A tryptophan on one of the target's helices is the landmark of this site, with leucines, a valine and a lysine nearby. The target is a LmrA/YxaF-like C-terminal domain-containing transcriptional regulator from Saccharopolyspora, and the binder is a 120-residue nanobody. Nothing here was measured: the structures are models, and each substitution's effect was inferred from how the predicted interface was rated.

Target sequence: MATVALEASAESPQVRTACDDAYRSWLRQLTTKFEEWGVTRAEQRAVAALSMLEGALLLCRVQRGLTPLQTVADQLVELLTAARTEES

Starting nanobody: QVQLQESGGGLVQAGGSLRLSCAASGSIELIYATGWYRQAPGKQRELVAAIFNNGATLYANSVKGRFTISRDNAANTVYLQMNSLKPEDTAVYYCNVFSVGGPPSAPDYWGQGTQVTVSS

Structure prediction before any mutation:
Amino acid sequence: MATVALEASAESPQVRTACDDAYRSWLRQLTTKFEEWGVTRAEQRAVAALSMLEGALLLCRVQRGLTPLQTVADQLVELLTAARTEES
Amino acid sequence: QVQLQESGGGLVQAGGSLRLSCAASGSIELIYATGWYRQAPGKQRELVAAIFNNGATLYANSVKGRFTISRDNAANTVYLQMNSLKPEDTAVYYCNVFSVGGPPSAPDYWGQGTQVTVSS
């Protein structure tokens, strides 16, 4: 997914715009969800989470398995849980 | 494509109990969190409870101690046990699945909602 988006967006303005719109929408959804869950600095953490998830998906394709994504998802829960405890 | 089917809503007297179910079907491969939200007339939709992929749970303060979220992985179903119901719990309850699949293929998924009405 990310690899195709990077390659295709370099070659086509229409593909670049569609990819940018999709990532902005996904980032907005993550940010909103983190805010609902009470996570501080939700936008910054959403950017980090998206980056981790995209990296995990790449590893899943290489390894032909879901372990990297499960690992990252678990790490994200730990990070988000810690970020919530900053609010009383 | 994920489809969510809520069930278990209805009319109940104050102090009573209901159990909501959310069955997920479709092509979703990973679920990061499943949650229940509710929306009363004229109010914004609010989080009620969520369960994460590692089993951690989160509850709104207004329902802590009365509601319990749980998951049956074999059935791909998440439950909300609602005890000691109060009239202020009256709302449409929505199931929400937040999946991890990367953009653009990983949006929020919502059920159609199930009405819960608590009479005094």
């Amino acid at each position: 997914m990310a690899t195709v988006a990077l390659e295709a967006s370099a070659e086509s303005p229409q593909v670049r715009t569609a990819c940018d719109d999709a990532y902005r929408s996904w980032l907005r959804q993550l940010t909103t969800k983190f805010e609902e869950w009470g996570v501080t600095r939700a936008e910054q953490r959403a950017v980090a989470a998206l980056s981790m998830l995209e990296g995990a998906l790449l590893l899943c394709r290489v390894q032909r398995g879901l372990t990297p994504l499960q690992t990252v998802a678990d790490q994200l829960v730990e990070l988000l849980t810690a970020a919530r405890t900053e609010e009383s | 494509q994920v489809q969510l089917q809520e069930s278990g809503g209805g009319l109940v007297q104050a102090g009573g109990s209901l159990r909501l179910s959310c069955a997920a079907s479709g092509s979703i491969e990973l679920i990061y969190a499943t949650g229940w939200y509710r929306q009363a007339p004229g109010k914004q939709r609010e989080l009620v409870a969520a369960i994460f992929n590692n089993g951690a749970t989160l509850y709104a303060n207004s329902v802590k101690g009365r509601f319990t979220i749980s998951r049956d992985n074999a059935a791909n179903t998440v439950y909300l046990q609602m005890n000691s119901l109060k009239p202020e719990d009256t709302a449409v309850y929505y199931c929400n699945v937040f999946s991890v699949g990367g953009p653009p293929s990983a949006p929020d998924y919502w059920g159609q909602g199930t009405q819960v009405t608590v009479s005094s």

Numbering runs sequentially along each chain, without an antibody scheme, and all substitutions are in the binder.

The first design changed phenylalanine 52 to leucine, leucine 58 to tyrosine, asparagine 96 to isoleucine and proline 104 to tryptophan. Predicted binding appeared diminished, so the starting design stayed. Binder Phe52 and Leu58 had both rested on the target's landmark Trp37, and binder Asn96 had hydrogen-bonded to target Lys33, which isoleucine's side chain cannot do. No reliable pose emerged to show which change hurt.

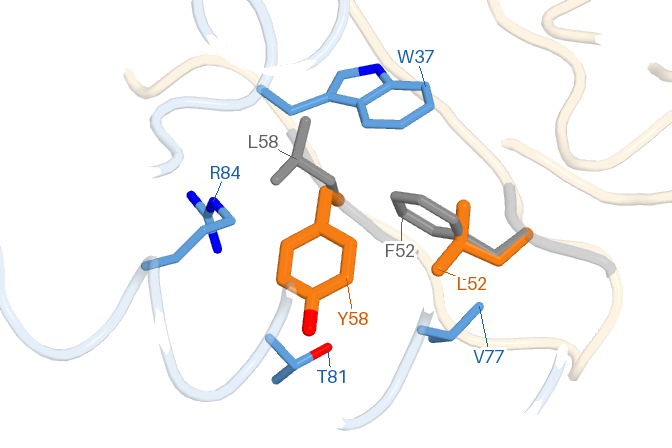
Leucine 58 to tyrosine and phenylalanine 52 to leucine on the earlier pose near target Trp37, Val77 and Arg84, with old side chains gray, new ones orange and target residues blue. Throughout, dashed lines are the polar contacts of just the one model drawn; some don't hold up in repeat predictions, and the text doesn't count them.

Changing tyrosine 32 to phenylalanine greatly improved the modelled grip, and this became the best design so far. The CDR1 tyrosine had sat among target Trp37, Ala73, Leu76, Val77 and Leu80, hydrogen-bonding to the Val77 backbone. Phenylalanine gave up that bond but kept most of the packing. Presumably one hydrogen bond did not repay the cost of burying a hydroxyl in such a greasy pocket.

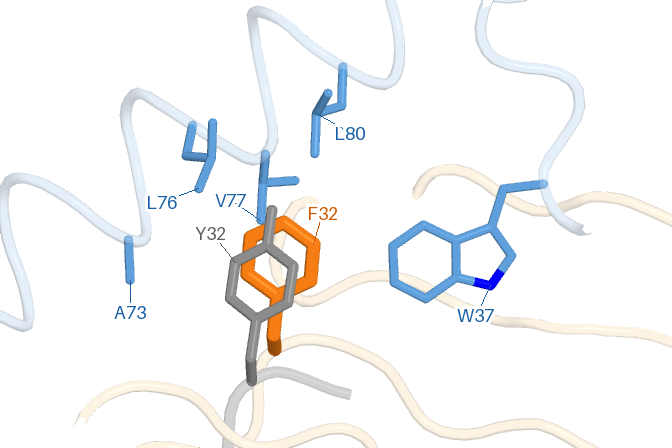
Tyrosine 32 to phenylalanine, with target Trp37, Ala73, Leu76, Val77 and Leu80.

Phenylalanine 32 to asparagine, phenylalanine 52 to serine, leucine 58 to threonine and glycine 101 to asparagine together were predicted to make a far poorer binder and were dropped. The model could not place this design confidently. Three hydrophobic side chains touching target Trp37 had become small and polar, probably stripping away much of the interface's core.

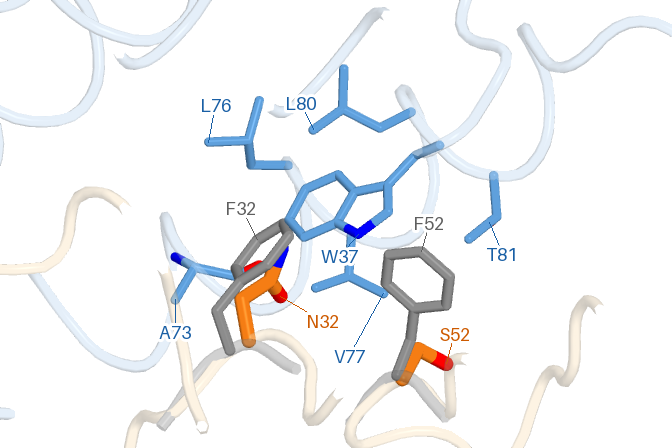
Phenylalanine 32 to asparagine and phenylalanine 52 to serine on the earlier pose, near target Trp37, Val77 and Leu80.

A design with leucine 58 to tyrosine, phenylalanine 98 to leucine and serine 105 to asparagine was likely to bind far less avidly than the best design so far. Binder Phe98, in CDR3, had lain against target Leu30, Lys33 and Trp37, while Ser105 only grazed the surface. Shrinking 98 or crowding 58 could be responsible, but the pose was too uncertain to tell, and nothing was kept.

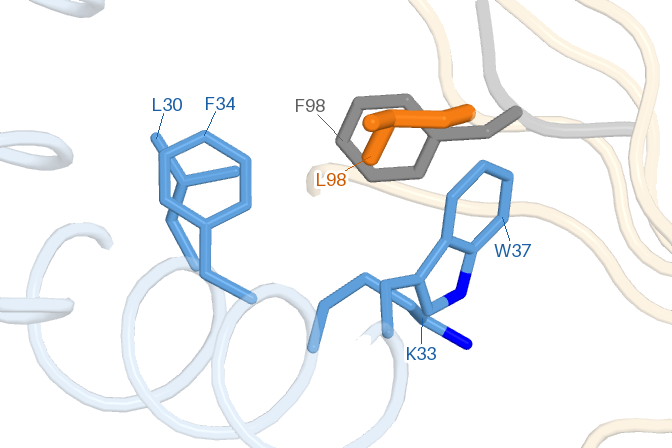
Phenylalanine 98 to leucine, with target Leu30, Lys33, Phe34 and Trp37.

With leucine 30 to valine, asparagine 54 to aspartate and leucine 58 to valine, computed binding strength shrank sharply, and the set was discarded. Binder Val30 still reached target Leu69 and added Gln70. However, Val58 lost target Trp37, and Asp54 lost asparagine's hydrogen bond to target Glu78. Short reach and a new negative charge near a glutamate were both plausible causes.

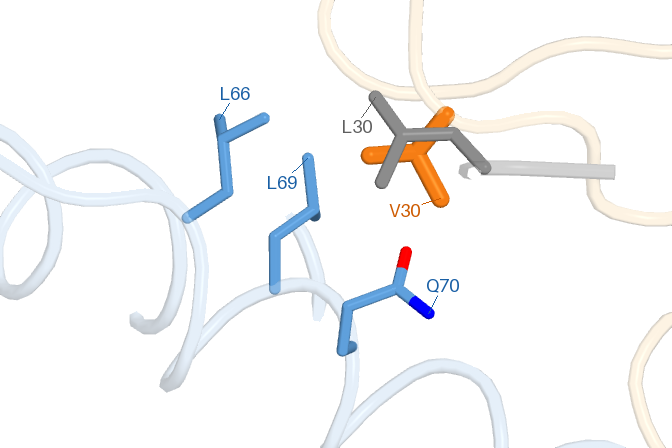
Leucine 30 to valine, with target Leu66, Leu69 and Gln70.

After aspartate 108 to leucine alone, predicted binding appeared weaker, so aspartate stayed. It had formed a salt bridge with target Lys33, whereas leucine found no lasting partner and the binder docked differently. A hydrocarbon side chain seemed a poor neighbor for that charged amine.

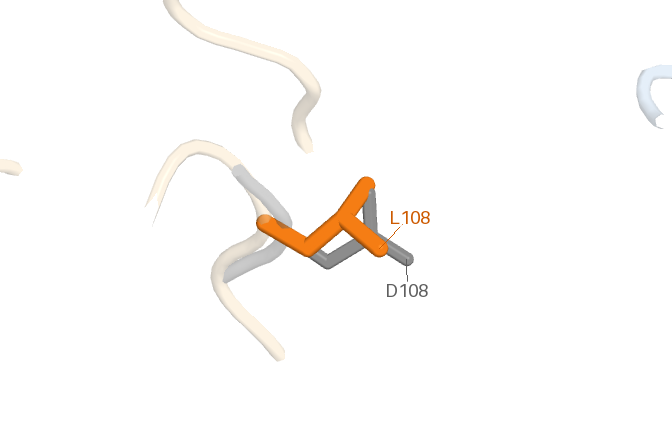
Aspartate 108 to leucine, with the old binder laid onto the new pose and no target residue close enough to draw.

Grafting on leucine 30 to phenylalanine and leucine 58 to isoleucine tightened the modelled grip, and both were carried forward. Binder Phe30 extended from target Leu69 to Gln70 and Ala73, while Ile58 held on to target Trp37 and Arg84. In the binder's framework, Tyr37 gained a hydrogen bond to target Trp37 and Leu47 settled against it. Broader coverage probably helped, though neither substitution was tested alone.

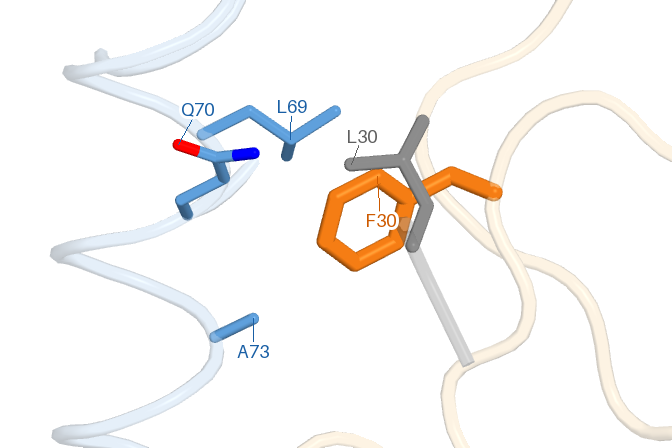
Leucine 30 to phenylalanine, with target Leu69, Gln70 and Ala73.

Glutamate 29 to phenylalanine, proline 103 to alanine, serine 105 to leucine and alanine 106 to isoleucine were predicted to give a better binder, and all four joined the best design so far. These positions had been contributing little contact. Now Phe29 covered target Leu66 and Leu69, Leu105 met target Trp26, Glu54 and Leu57, and Ile106 met target Trp26 and Leu30. Ala103 stayed clear. The added hydrophobic burial apparently outweighed losing binder Pro104's packing on target Trp26 and binder Tyr37's hydrogen bond to target Glu36.

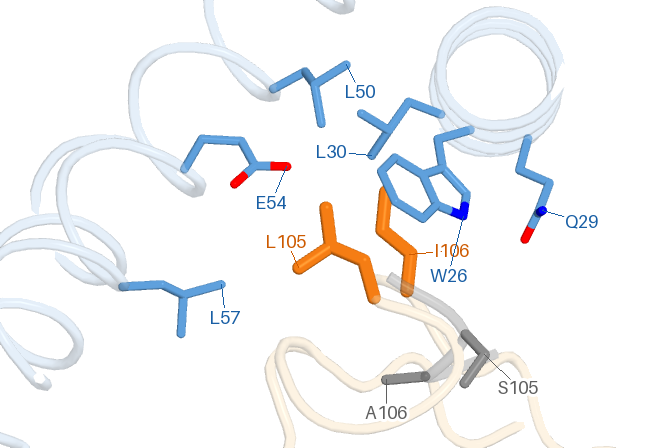
Serine 105 to leucine and alanine 106 to isoleucine, with the old binder laid onto the new pose, near target Trp26, Leu30, Glu54 and Leu57.

The design combining phenylalanine 30 to asparagine with proline 104 to phenylalanine was expected to bind much less avidly and was set aside. Binder Asn30 only brushed target Leu69 and Gln70, where the ring had packed. Phe104 reached target Met1 and Glu54 and made a backbone hydrogen bond to target Trp26, but binder Leu105 lost Glu54. The new CDR3 contacts may simply have been worth less than the CDR1 ring.

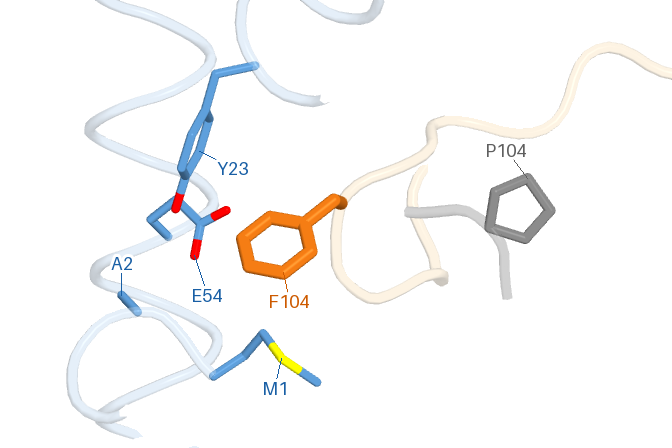
Proline 104 to phenylalanine, with the old binder laid onto the new pose, near target Met1, Tyr23 and Glu54.

For proline 104 to histidine, leucine 105 to proline and isoleucine 106 to leucine, predicted binding strength persisted at about the same level, so none was adopted. Binder His104 made no stable contact, Pro105 kept only target Trp26, and Leu106 matched isoleucine's packing on target Trp26 and Leu30. This stretch seemed tolerant while Trp26 stayed covered.

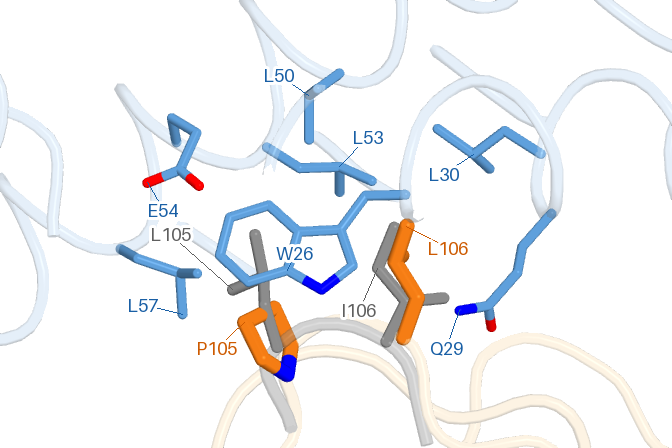
Isoleucine 106 to leucine and leucine 105 to proline, with target Trp26, Leu30, Glu54 and Leu57.

With phenylalanine 98 to leucine on its own, modelled binding appeared greatly diminished, and the ring was retained. Leucine still touched target Lys33 and Trp37 but fell short of target Leu30. The effects spread: binder Phe32 traded target Trp37 and Leu80 for Leu53, and binder Asn53 lost its hydrogen bond to target Asp74. The ring at 98 may therefore both fill space and brace its neighbors.

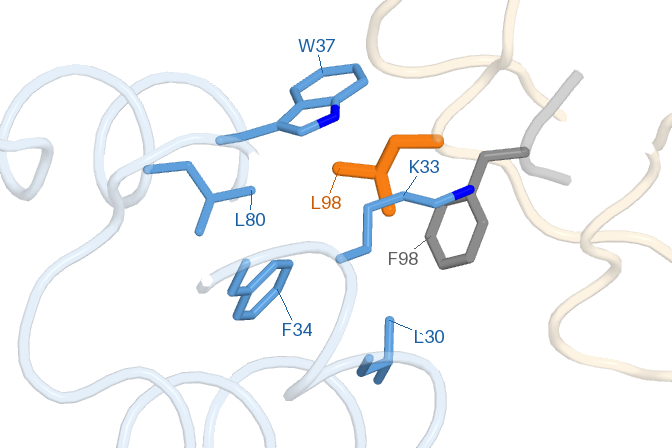
Phenylalanine 98 to leucine, with target Leu30, Lys33, Trp37 and Leu80.

Adding asparagine 53 to serine and aspartate 108 to asparagine left the predicted grip essentially unchanged, and the best design so far stood. The hydrogen bond to target Asp74 and the salt bridge to target Lys33 both vanished, while binder Tyr37 gained hydrogen bonds to target Lys33 and Glu36. Given the earlier leucine result, position 108 may need polarity more than charge.

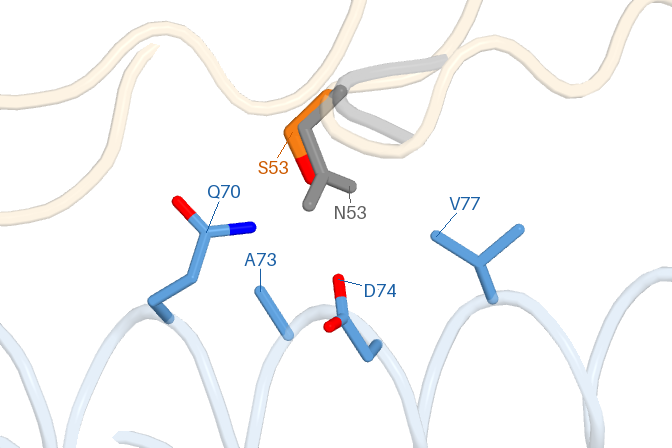
Asparagine 53 to serine, with target Gln70, Ala73, Asp74 and Val77.

Tyrosine 59 to glutamate with leucine 105 to alanine was predicted to leave the binder no better or worse, and was not kept. Either residue at 59 only skimmed target Arg84, with no salt bridge from the glutamate. Binder Ala105 retained target Trp26 but lost Glu54 and Leu57, again suggesting that leucine's extra reach was dispensable.

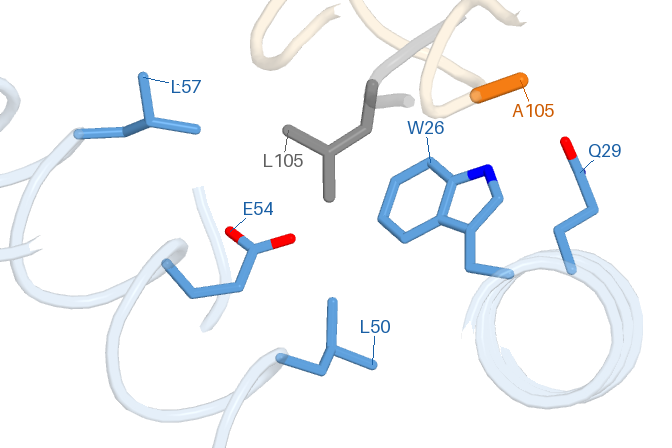
Leucine 105 to alanine, with target Trp26, Glu54 and Leu57.

A design carrying phenylalanine 30 to tyrosine, alanine 33 to threonine, isoleucine 58 to leucine and tyrosine 59 to asparagine was likely to bind far less avidly and was dropped. The binder shifted, with Tyr30 leaving the target's Leu69 patch and both Thr33 and Leu58 leaving target Trp37. Since earlier designs had accommodated Leu58, a buried hydroxyl at 30 or crowding at 33 seemed likelier causes.

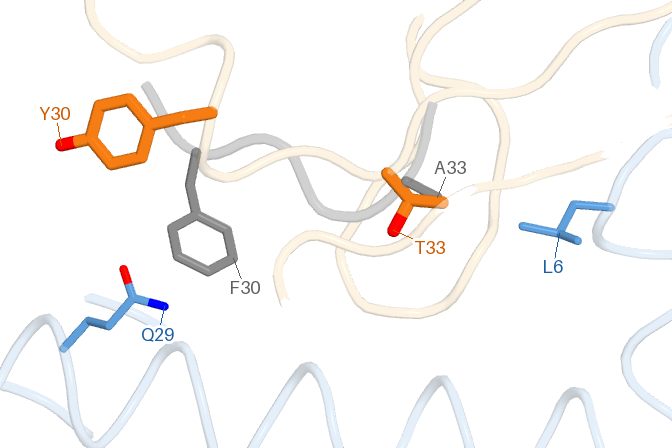
Phenylalanine 30 to tyrosine and alanine 33 to threonine, with the old binder laid onto the new pose, near target Leu6 and Gln29.

For phenylalanine 30 to lysine, phenylalanine 32 to tryptophan, phenylalanine 52 to isoleucine and leucine 105 to asparagine, computed binding strength fell steeply, and none was retained. Binder Lys30 gained a salt bridge to target Asp74 but lost Leu69. Trp32 reached target Leu30 and Phe34 while losing Ala73 and Leu80, Ile52 lost target Trp37, and Asn105 held nothing steadily. The pose moved too, suggesting that a new charge pair could not replace well-fitted rings.

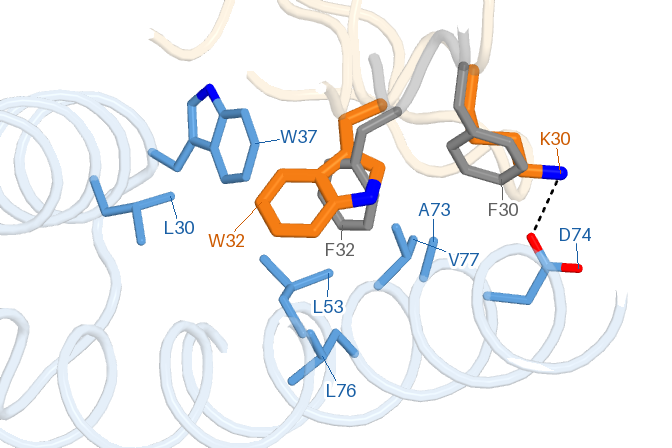
Phenylalanine 32 to tryptophan and phenylalanine 30 to lysine, with target Trp37, Ala73, Asp74 and Val77.

In the presence of asparagine 53 to serine, glycine 102 to tyrosine and proline 107 to glycine, predicted binding appeared enhanced, making this the best design so far. Binder Tyr102 lay against target Leu57 and Arg61 and hydrogen-bonded to the Leu57 backbone, where glycine had offered nothing. Binder Val100 and Leu105 gained target Leu57 and Leu50, respectively, although Phe98 lost target Trp37. Ser53 gave up the bond to target Asp74, and Gly107 made no steady contact. Tyrosine was the likeliest contributor, but it was not tested separately.

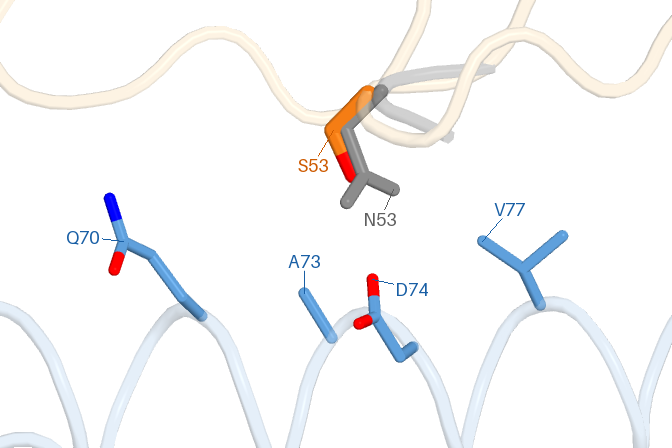
Asparagine 53 to serine, with target Gln70, Ala73, Asp74 and Val77.

Changing alanine 56 to threonine left the modelled grip about the same, so alanine stayed. Threonine turned a glancing touch on target Val77 into real packing, perhaps adding little because binder Phe32, Phe52 and Asn54 already covered that valine.

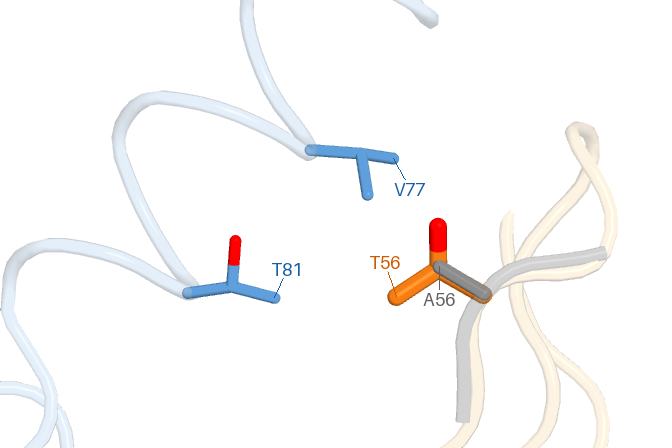
Alanine 56 to threonine, with target Val77 and Thr81.

The best design overall was the one that introduced Ser53, Tyr102 and Gly107, on top of Phe29, Phe30, Phe32, Ile58, Ala103, Leu105 and Ile106. It was predicted to bind far better than the start, with a confidently modelled interface.

Final sequence: QVQLQESGGGLVQAGGSLRLSCAASGSIFFIFATGWYRQAPGKQRELVAAIFSNGATIYANSVKGRFTISRDNAANTVYLQMNSLKPEDTAVYYCNVFSVGYAPLIGDYWGQGTQVTVSS

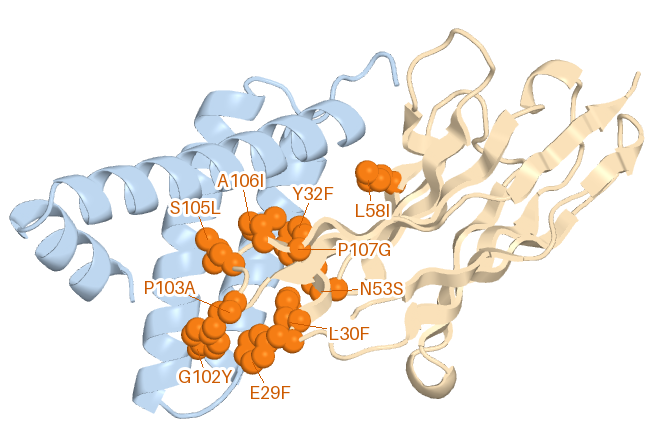
The whole final complex, with the target pale blue, the binder pale orange and side chains that differ from the start as orange spheres.

For this target, the predictions favored close-fitting hydrophobic side chains around its Trp37 and neighboring helices. The clearest cases, each isolated by a single substitution, were phenylalanine over tyrosine at binder 32, in the target's Trp37, Leu76, Val77 and Leu80 pocket, and phenylalanine over leucine at binder 98, against target Leu30 and Lys33. Combined substitutions pointed to rings at binder 29 and 30 over target Leu66 and Leu69, Ala33, Phe52 and Ile58 around target Trp37, a branched hydrophobe at 106 on target Trp26, and tyrosine at 102 beside target Leu57 and Arg61.

The predictions also favored polar partners for target Lys33, supplied by binder Asn96 and Asp108, while binder positions 53, 56, 59 and 105 looked forgiving. They argued against polar groups at 30 or 32, smaller side chains at 52 or 98, leucine at 108, and trading core packing for a salt bridge.